The target is an allene oxide cyclase barrel-like domain-containing protein from Streptomyces.

Target sequence: MLRYLSVGKGFQLFAQEDGKTTLGDHFVFHDDLQDADGTVVGRDAGVCTLASDRSYQLNVTMELPGGCVTAQGFVENELGLLAVTGGTEIYRQVRGDVRIGKSGEEGLDVTLRITGVLAP

Starting antibody Fv, numbered sequentially along each chain: VH: QVQLLQSGAELVRPGSSVKISCKASGYTFTSRFMHWVKQRPGQGLEWIGQIDPEDGDTHYNGNFRDKATLTADKSSSTAYMHLSSLTSEDSAVYFCARANSHFFALYYWGQGTLVTVSA VL: DIQMTQSPASLSVSVGETVTITCRASENVFLGLIWYQQKQGKSPQLLVYAYENRRDGVPSRFSGSGSGTQYSLKINSLQSEDFGSYYCQHSASYPSTFGAGTKLEIK

This is the structural model for those sequences.
Amino acid sequence: MLRYLSVGKGFQLFAQEDGKTTLGDHFVFHDDLQDADGTVVGRDAGVCTLASDRSYQLNVTMELPGGCVTAQGFVENELGLLAVTGGTEIYRQVRGDVRIGKSGEEGLDVTLRITGVLAP
Amino acid sequence: QVQLLQSGAELVRPGSSVKISCKASGYTFTSRFMHWVKQRPGQGLEWIGQIDPEDGDTHYNGNFRDKATLTADKSSSTAYMHLSSLTSEDSAVYFCARANSHFFALYYWGQGTLVTVSA
Amino acid sequence: DIQMTQSPASLSVSVGETVTITCRASENVFLGLIWYQQKQGKSPQLLVYAYENRRDGVPSRFSGSGSGTQYSLKINSLQSEDFGSYYCQHSASYPSTFGAGTKLEIK
């Protein structure tokens, strides 16, 4: 189980000009991932494609010590459970999920519940 | 416990410059963006720009790109805003404010620094 | 730039009344919509972020709502401490911008 505090570093919404629908709008983001000591140990980037006023499909790549992990899922209201879709390097055989939850008002808790991490 | 303590009020002459400080405590200074906001007397809020204290990266409101310069000192946990070529239009209260993690809402605000530009 | 049109500019109401302040964005700002309260002589205070999420410690009489380009802050059963100015802000793109503000006066 790997736990990080996700801290936003960039966010941009791309939406249709006339506002007739949110379906198909998207926003892009990138974050730092901090350990329990507040040290930046990784980063992530991704895209959210809006499905409704309150929901979106999330695709993210997490750059971690030793390699990358990719995940995706359907998210409502800031909280989500993402399926791990792949990895690189020591993570190339990983299986599991990523839980995103609130960490008070200071950030998002990102918890990777994964198996198959290889020795470096 | 998060605190942003700004430097004191400034009375300055037109054409001069001023540097406002914002000392952060109660959190890891480099972990969040610092924003700066202008409020002219009796008027609303105007976003000046932001800085990432970790690497010094900045984004400015275009109206302030030639007016404000944002810097940060990691060793003292202090953000700075330098305002140049001051005119009466620059007379305002200036706030530093720390963003949250992902929606960039300004959770914590300094007390404000009054800058008065007069002859 | 995204423009935030906030209304009304001012409002005089009595304690116990319910008010709604609106903010219209020139483009969709979805999760980037934020509300602040500023009492005279004080720094702004965050009330609501991501259009509907109250900051911890903000009374439940404050509620945010909206979608796309249209957003509202509702204050149920006004208290005497609720007077002041209210601002919306977007953080959906650079530059971030604020609405012009709503001055809430209690009579």

All structures and changes in binding described here are computational predictions, with nothing measured at the bench.

The first candidate is VH F104I + VL R55K, and the modelled interface deteriorates. In the starting design, VH Phe104 in CDR-H3 lies along the target from Gly8 to Phe11, while VL Arg55 in CDR-L2 forms a salt bridge with target Glu105. The edited Fv cannot be placed reliably, so there are no new contacts to compare. The flat ring or the reach of arginine may matter, but the pair does not say which. The starting design remains the incumbent.

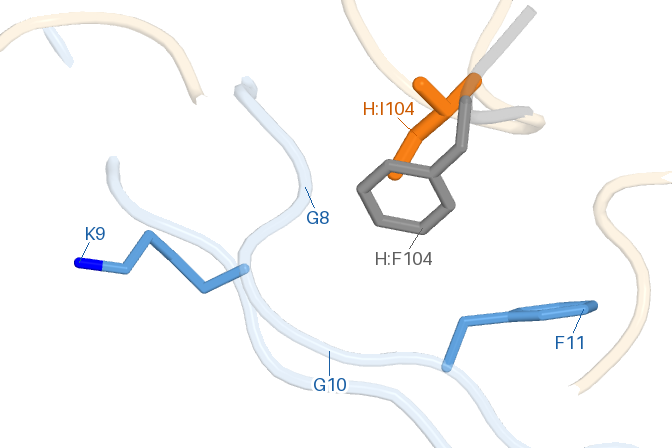
VH F104I beside target Gly8, Lys9, Gly10 and Phe11, with the old side chain in gray, the new one in orange and target residues in blue. Only one of the repeated predictions is pictured each time, with dashes for its possible hydrogen bonds; a bond that most other predictions lack is treated as absent in the text.

VL V29A is predicted to be deleterious. This CDR-L1 valine only grazes target Leu13, yet with alanine the model finds no dependable binding arrangement. Direct contacts do not explain that; perhaps the valine supports the shape of its loop. The incumbent stays.

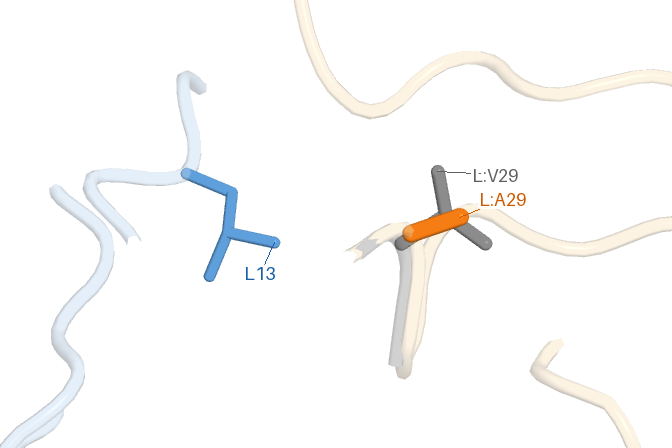
VL V29A near target Leu13.

With VL E52D, the modelled interface is essentially unchanged. The CDR-L2 glutamate makes marginal contact with target Arg54 and Asn77, whereas the shorter aspartate forms a salt bridge with that arginine. The new charge pair may only just repay the cost of shedding its water. The edit is not kept.

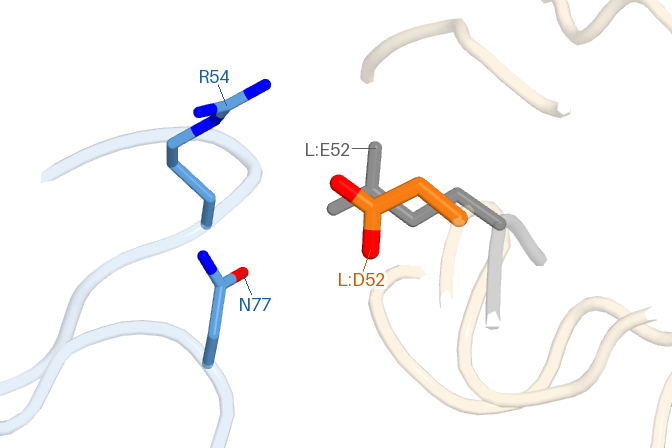
VL E52D with target Arg54 and Asn77.

VL G32R is strongly favored by the calculation. Glycine at this CDR-L1 position has no stable contact with the target, while arginine rests against target Phe11. Its long aliphatic stem and flat guanidinium group both suit an aromatic surface. Nearby, VL Phe30 gains contact with target Leu13 and VL Leu31 with target Asp53, while VH His102 trades a hydrogen bond to target Asp31 for one to the backbone of target Ser6. Filling an empty space plausibly helps seat the whole loop. This candidate becomes the incumbent.

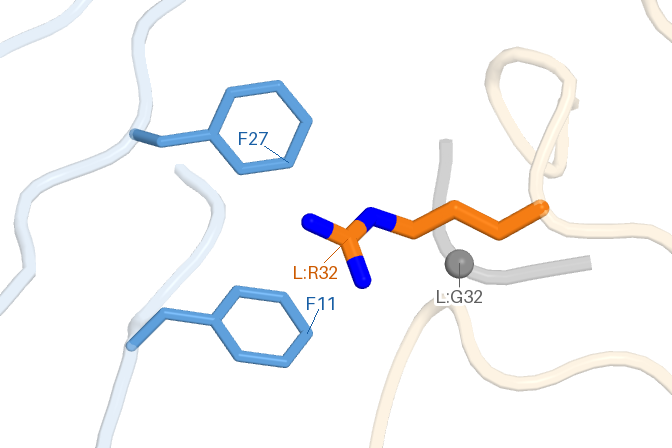
VL G32R with target Phe11 and Phe27.

Next comes VL F30L + VL A92L, and the modelled interface improves. VL Leu30 keeps the phenylalanine's contacts with target Leu13, Thr22, Phe27 and Leu50, giving up Ala15 and Asp25 and adding Asp53. In CDR-L3, VL Ala92 hardly reaches the target, but leucine settles against target Leu13 and Phe27. The pair probably fits this hydrophobic patch more fully, though this comparison cannot divide the credit. Both edits are carried forward.

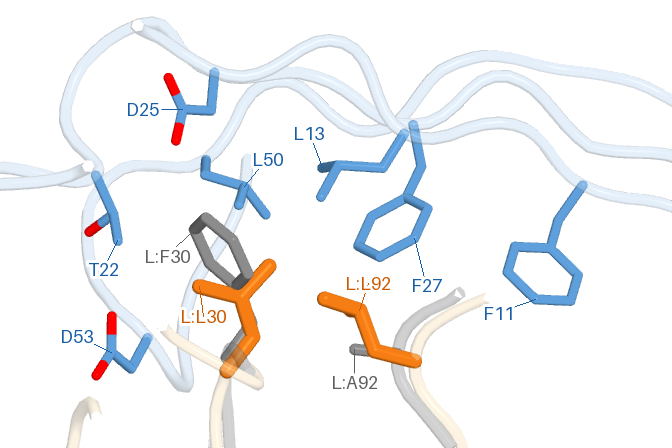
VL F30L + VL A92L among target Phe11, Leu13, Thr22, Asp25, Phe27, Leu50 and Asp53.

VH N100T + VH F103Y is predicted to be beneficial. Both positions are in CDR-H3. VH Asn100 only brushes target Glu105 and Glu106, whereas the branched threonine sits against Glu106. VH Tyr103 retains the ring's packing against target Glu78 and adds a hydrogen bond, which a phenylalanine side chain cannot donate. VH Tyr107 also gains contacts with target Glu105 and Glu106. Either edit could be responsible, and both enter the incumbent.

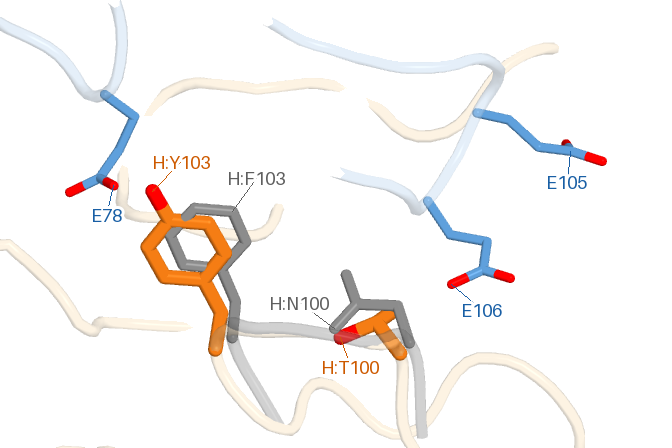
VH N100T + VH F103Y with target Glu78, Glu105 and Glu106.

VL L30R comes out neutral in the calculation. Leucine contacts target Leu13, Thr22, Leu50 and Asp53. Arginine keeps the Leu13 contact, hydrogen bonds to Thr22 and forms a salt bridge with target Asp25, but leaves Leu50 and Asp53. Polar gains seem to balance lost packing at the rim of the patch. The incumbent keeps leucine.

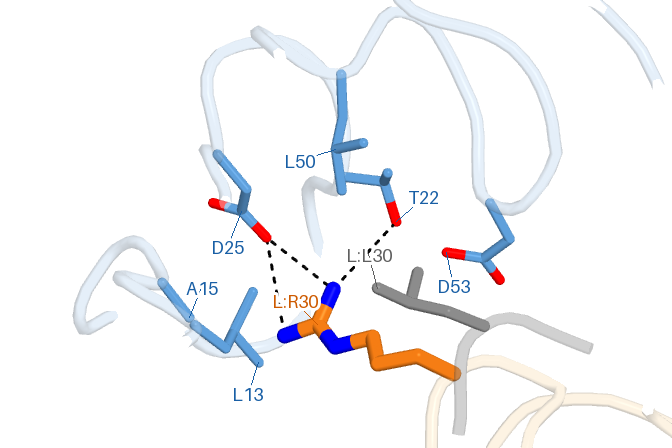
VL L30R with target Leu13, Ala15, Thr22, Asp25, Leu50 and Asp53.

VH Y108H + VL D56H is disfavored by the calculation. VH position 108 stays peripheral, its faint contact moving from target Glu105 to Glu106. VL Asp56 lies against the like-charged target Glu105, and histidine removes that repulsion while bonding to the glutamate through its own backbone. However, VH His102 loses its hydrogen bonds to target Ser6 and its packing against target Val7, which may outweigh the local relief. Neither edit is retained.

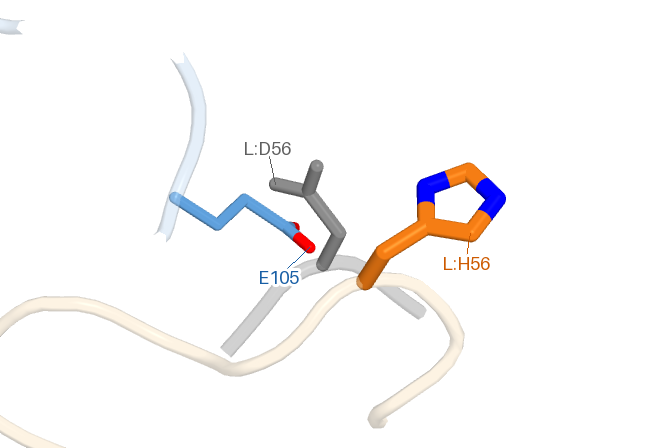
VL D56H beside target Glu105.

VH Y103E is predicted to be neutral. The tyrosine's hydrogen bond and packing with target Glu78 disappear, and glutamate finds no lasting partner, as one might expect of an acid near another acid. Elsewhere, VH Asp55 gains a salt bridge with target Lys9, and VH Ser101 a backbone hydrogen bond with target Glu106. Either these compensate or the tyrosine's contact contributes little. The incumbent is unchanged.

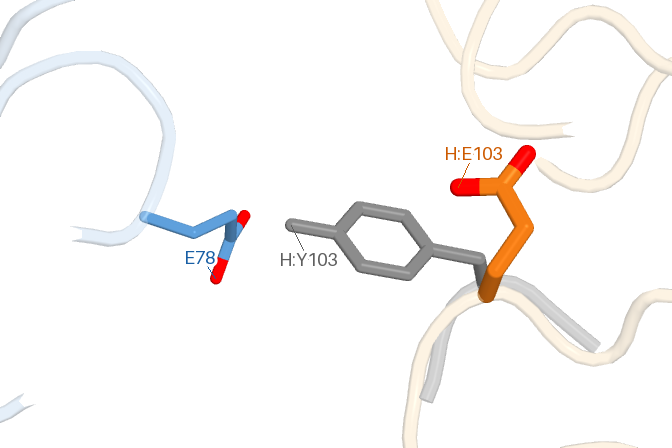
VH Y103E near target Glu78.

VL L31H leaves the modelled interface about where it was. Histidine lies against target Asp53 and Arg54 just as leucine does, suggesting that occupying this space matters more than being strictly hydrophobic. Leucine stays in the incumbent.

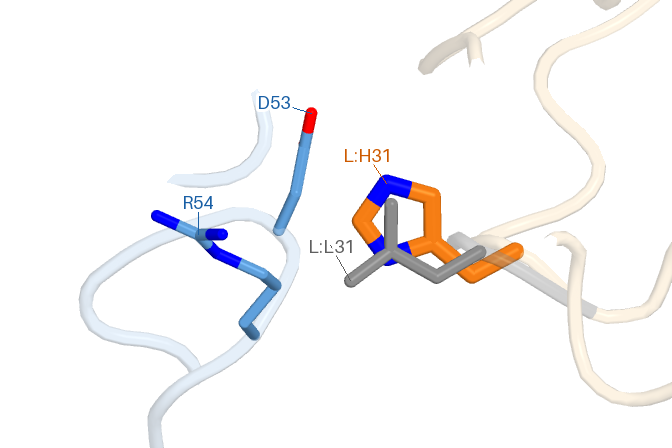
VL L31H with target Asp53 and Arg54.

With VH H102I + VL N53Q, the modelled interface deteriorates sharply. VH His102 hydrogen bonds to the side chain of target Ser6 and the backbone of Ser6 and Gly8, and nestles against target Ser6, Val7 and Leu108. Isoleucine, whose side chain has no polar atoms, keeps only the Leu108 contact. In CDR-L2, glutamine also loses the hydrogen bond that VL Asn53 makes to target Lys102. The histidine network looks like the larger loss, but that is an inference from a double edit. The candidate is dropped.

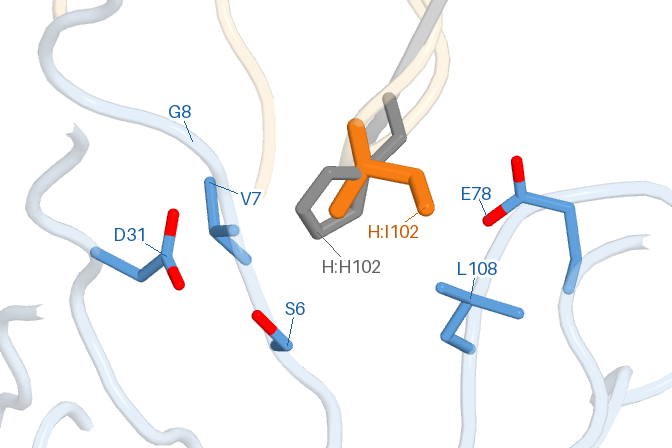
VH H102I among target Ser6, Val7, Gly8, Asp31, Glu78 and Leu108.

VH R98N + VL N53D is predicted to be strongly deleterious. VH Arg98, at the base of CDR-H3, forms a salt bridge with target Glu106; the short, uncharged asparagine makes no consistent contact. VL Asp53 turns a hydrogen bond with target Lys102 into a salt bridge. Charge pairs are evidently not interchangeable in this model. The lost arginine is the likelier cause, although the aspartate is not tested alone. The incumbent stands.

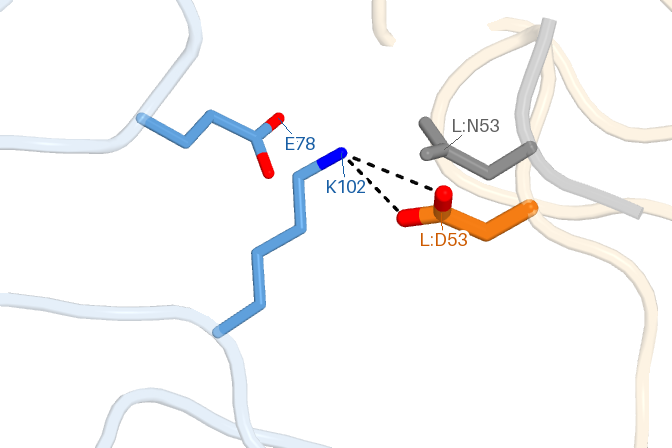
VL N53D with target Glu78 and Lys102.

VL L92S is disfavored by the calculation. In the incumbent, VL Leu92 covers target Phe11 and Leu13, while the small, polar serine scarcely reaches Phe11. VH His102 also loses contacts with target Val7 and Gly8. As a single edit, this is more direct evidence that nonpolar bulk at VL position 92 helps, and leucine is retained.

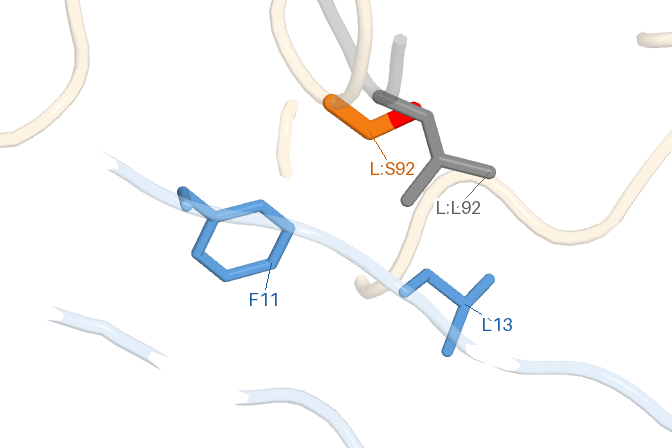
VL L92S with target Phe11 and Leu13.

For VH S31T + VL L31G, the modelled interface deteriorates. In CDR-H1, VH Ser31 only skims target Val7 and Gln34, whereas threonine meets target Gly38 and bonds to Gln34 through its own backbone. VL Gly31, however, gives up the leucine's contacts with target Asp53 and Arg54. Since histidine is tolerated there, the missing side chain or a more flexible loop is a plausible cause. Neither edit goes forward.

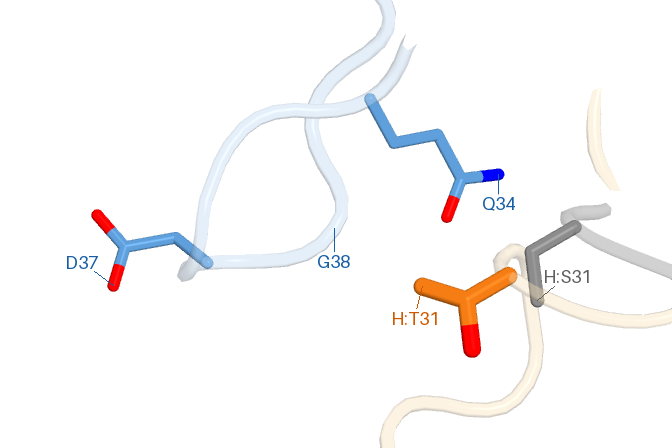
VH S31T near target Gln34, Asp37 and Gly38.

VH T28N + VL L92F is predicted to be neutral. VH position 28 in CDR-H1 loses a slight contact with target Asp37. VL Phe92 keeps the leucine's contact with target Leu13 and exchanges target Phe11 for Phe27. Unless the edits offset each other, the patch appears to accept either large hydrophobic residue. The incumbent carries on.

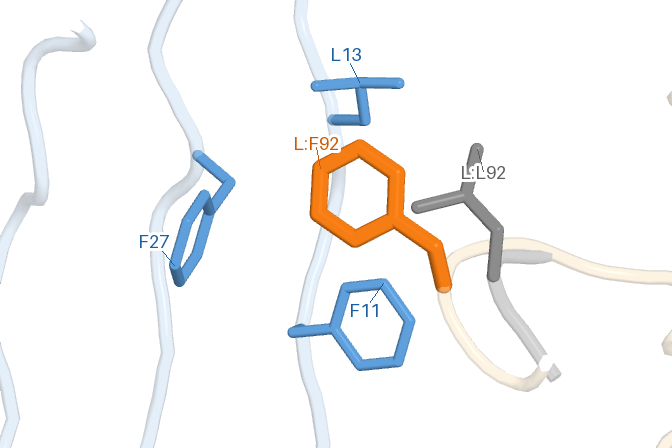
VL L92F with target Phe11, Leu13 and Phe27.

VH R32V + VH Y107R is heavily disfavored by the calculation. VH Arg32 in CDR-H1 forms a salt bridge with target Glu106, while valine manages only glancing contact with target Val7 and Lys9. VH Arg107 gains a salt bridge with target Glu105, but gives up the tyrosine's packing against both Glu105 and Glu106. VH Thr100 loses its Glu106 contact too. As with the candidate containing VH R98N, a large predicted loss accompanies a weaker hold on that glutamate, though neither arginine is removed in isolation. Both edits are discarded.

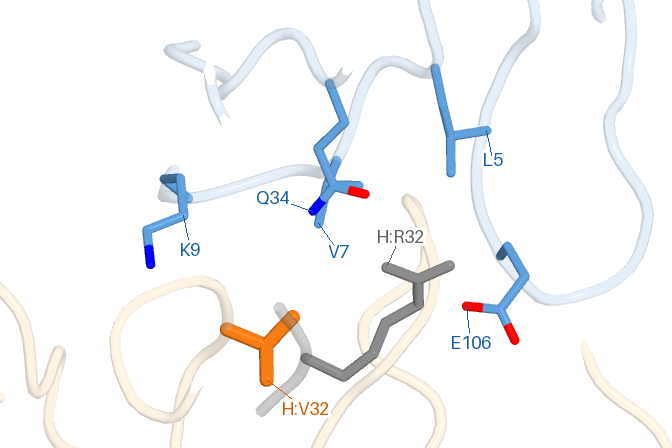
VH R32V with target Leu5, Val7, Lys9, Gln34 and Glu106.

With VH Y103H, the modelled interface improves. Histidine, like tyrosine, both hydrogen bonds to and rests against target Glu78, so the local contacts do not explain the difference. Further away, VH Asp55 gains a salt bridge with target Lys9 and VH Tyr108 a hydrogen bond with target Glu105. The smaller ring may let VH settle better while still engaging Glu78; the neutral VH Y103E gains the same lysine bridge but loses that engagement. This candidate becomes the incumbent.

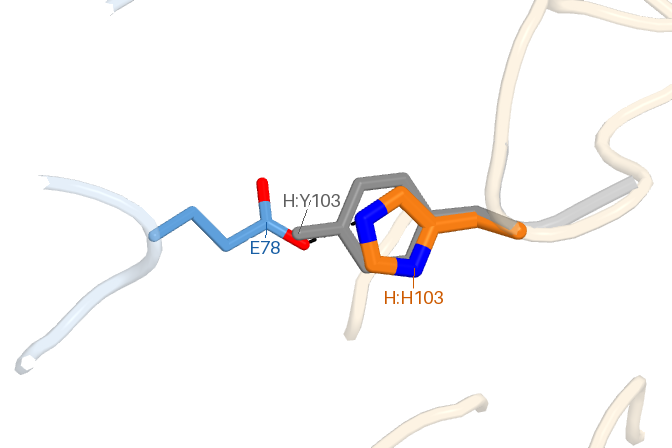
VH Y103H beside target Glu78.

That incumbent is the best design overall, and its confidently modelled interface is predicted to be far better than the starting one. It carries VH N100T + VH F103H + VL F30L + VL G32R + VL A92L.

Final sequence: VH: QVQLLQSGAELVRPGSSVKISCKASGYTFTSRFMHWVKQRPGQGLEWIGQIDPEDGDTHYNGNFRDKATLTADKSSSTAYMHLSSLTSEDSAVYFCARATSHHFALYYWGQGTLVTVSA VL: DIQMTQSPASLSVSVGETVTITCRASENVLLRLIWYQQKQGKSPQLLVYAYENRRDGVPSRFSGSGSGTQYSLKINSLQSEDFGSYYCQHSLSYPSTFGAGTKLEIK

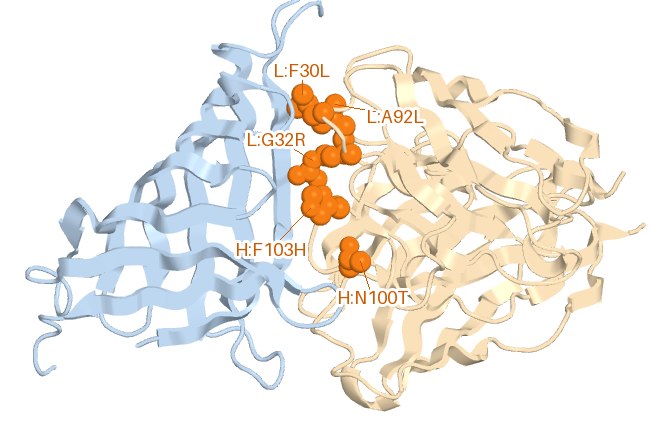
The whole final complex, with the target in pale blue, the binder in pale orange and side chains that differ from the start as orange spheres.

For this target, the predictions favor a binder that covers the hydrophobic surface around target Phe11 and Leu13. Arginine in place of glycine at VL position 32 gives the clearest single gain, and VL position 92 does best with a large nonpolar residue such as leucine or phenylalanine. The rim is more permissive: VL position 30 accepts leucine or arginine, and VL position 31 leucine or histidine.

On the VH side, the predictions favor specific polar contacts: Arg32 and Arg98 paired with target Glu106, His102 bonded along the target strand from Ser6 to Gly8, and histidine at position 103 against target Glu78. VH Thr100 and Tyr107 add packing around target Glu106, and VH Asp52 and Asp55 pair with target Lys9, although their individual contributions are untested.

The calculations argue against shrinking VL Val29 to alanine or VL Leu92 to serine. With the caution due to paired edits, they also argue against glycine at VL position 31, isoleucine at VH position 102 or 104, and removing either arginine that holds target Glu106. An added salt bridge is not enough to predict a gain, so weigh it against the packing and hydrogen bonds it displaces.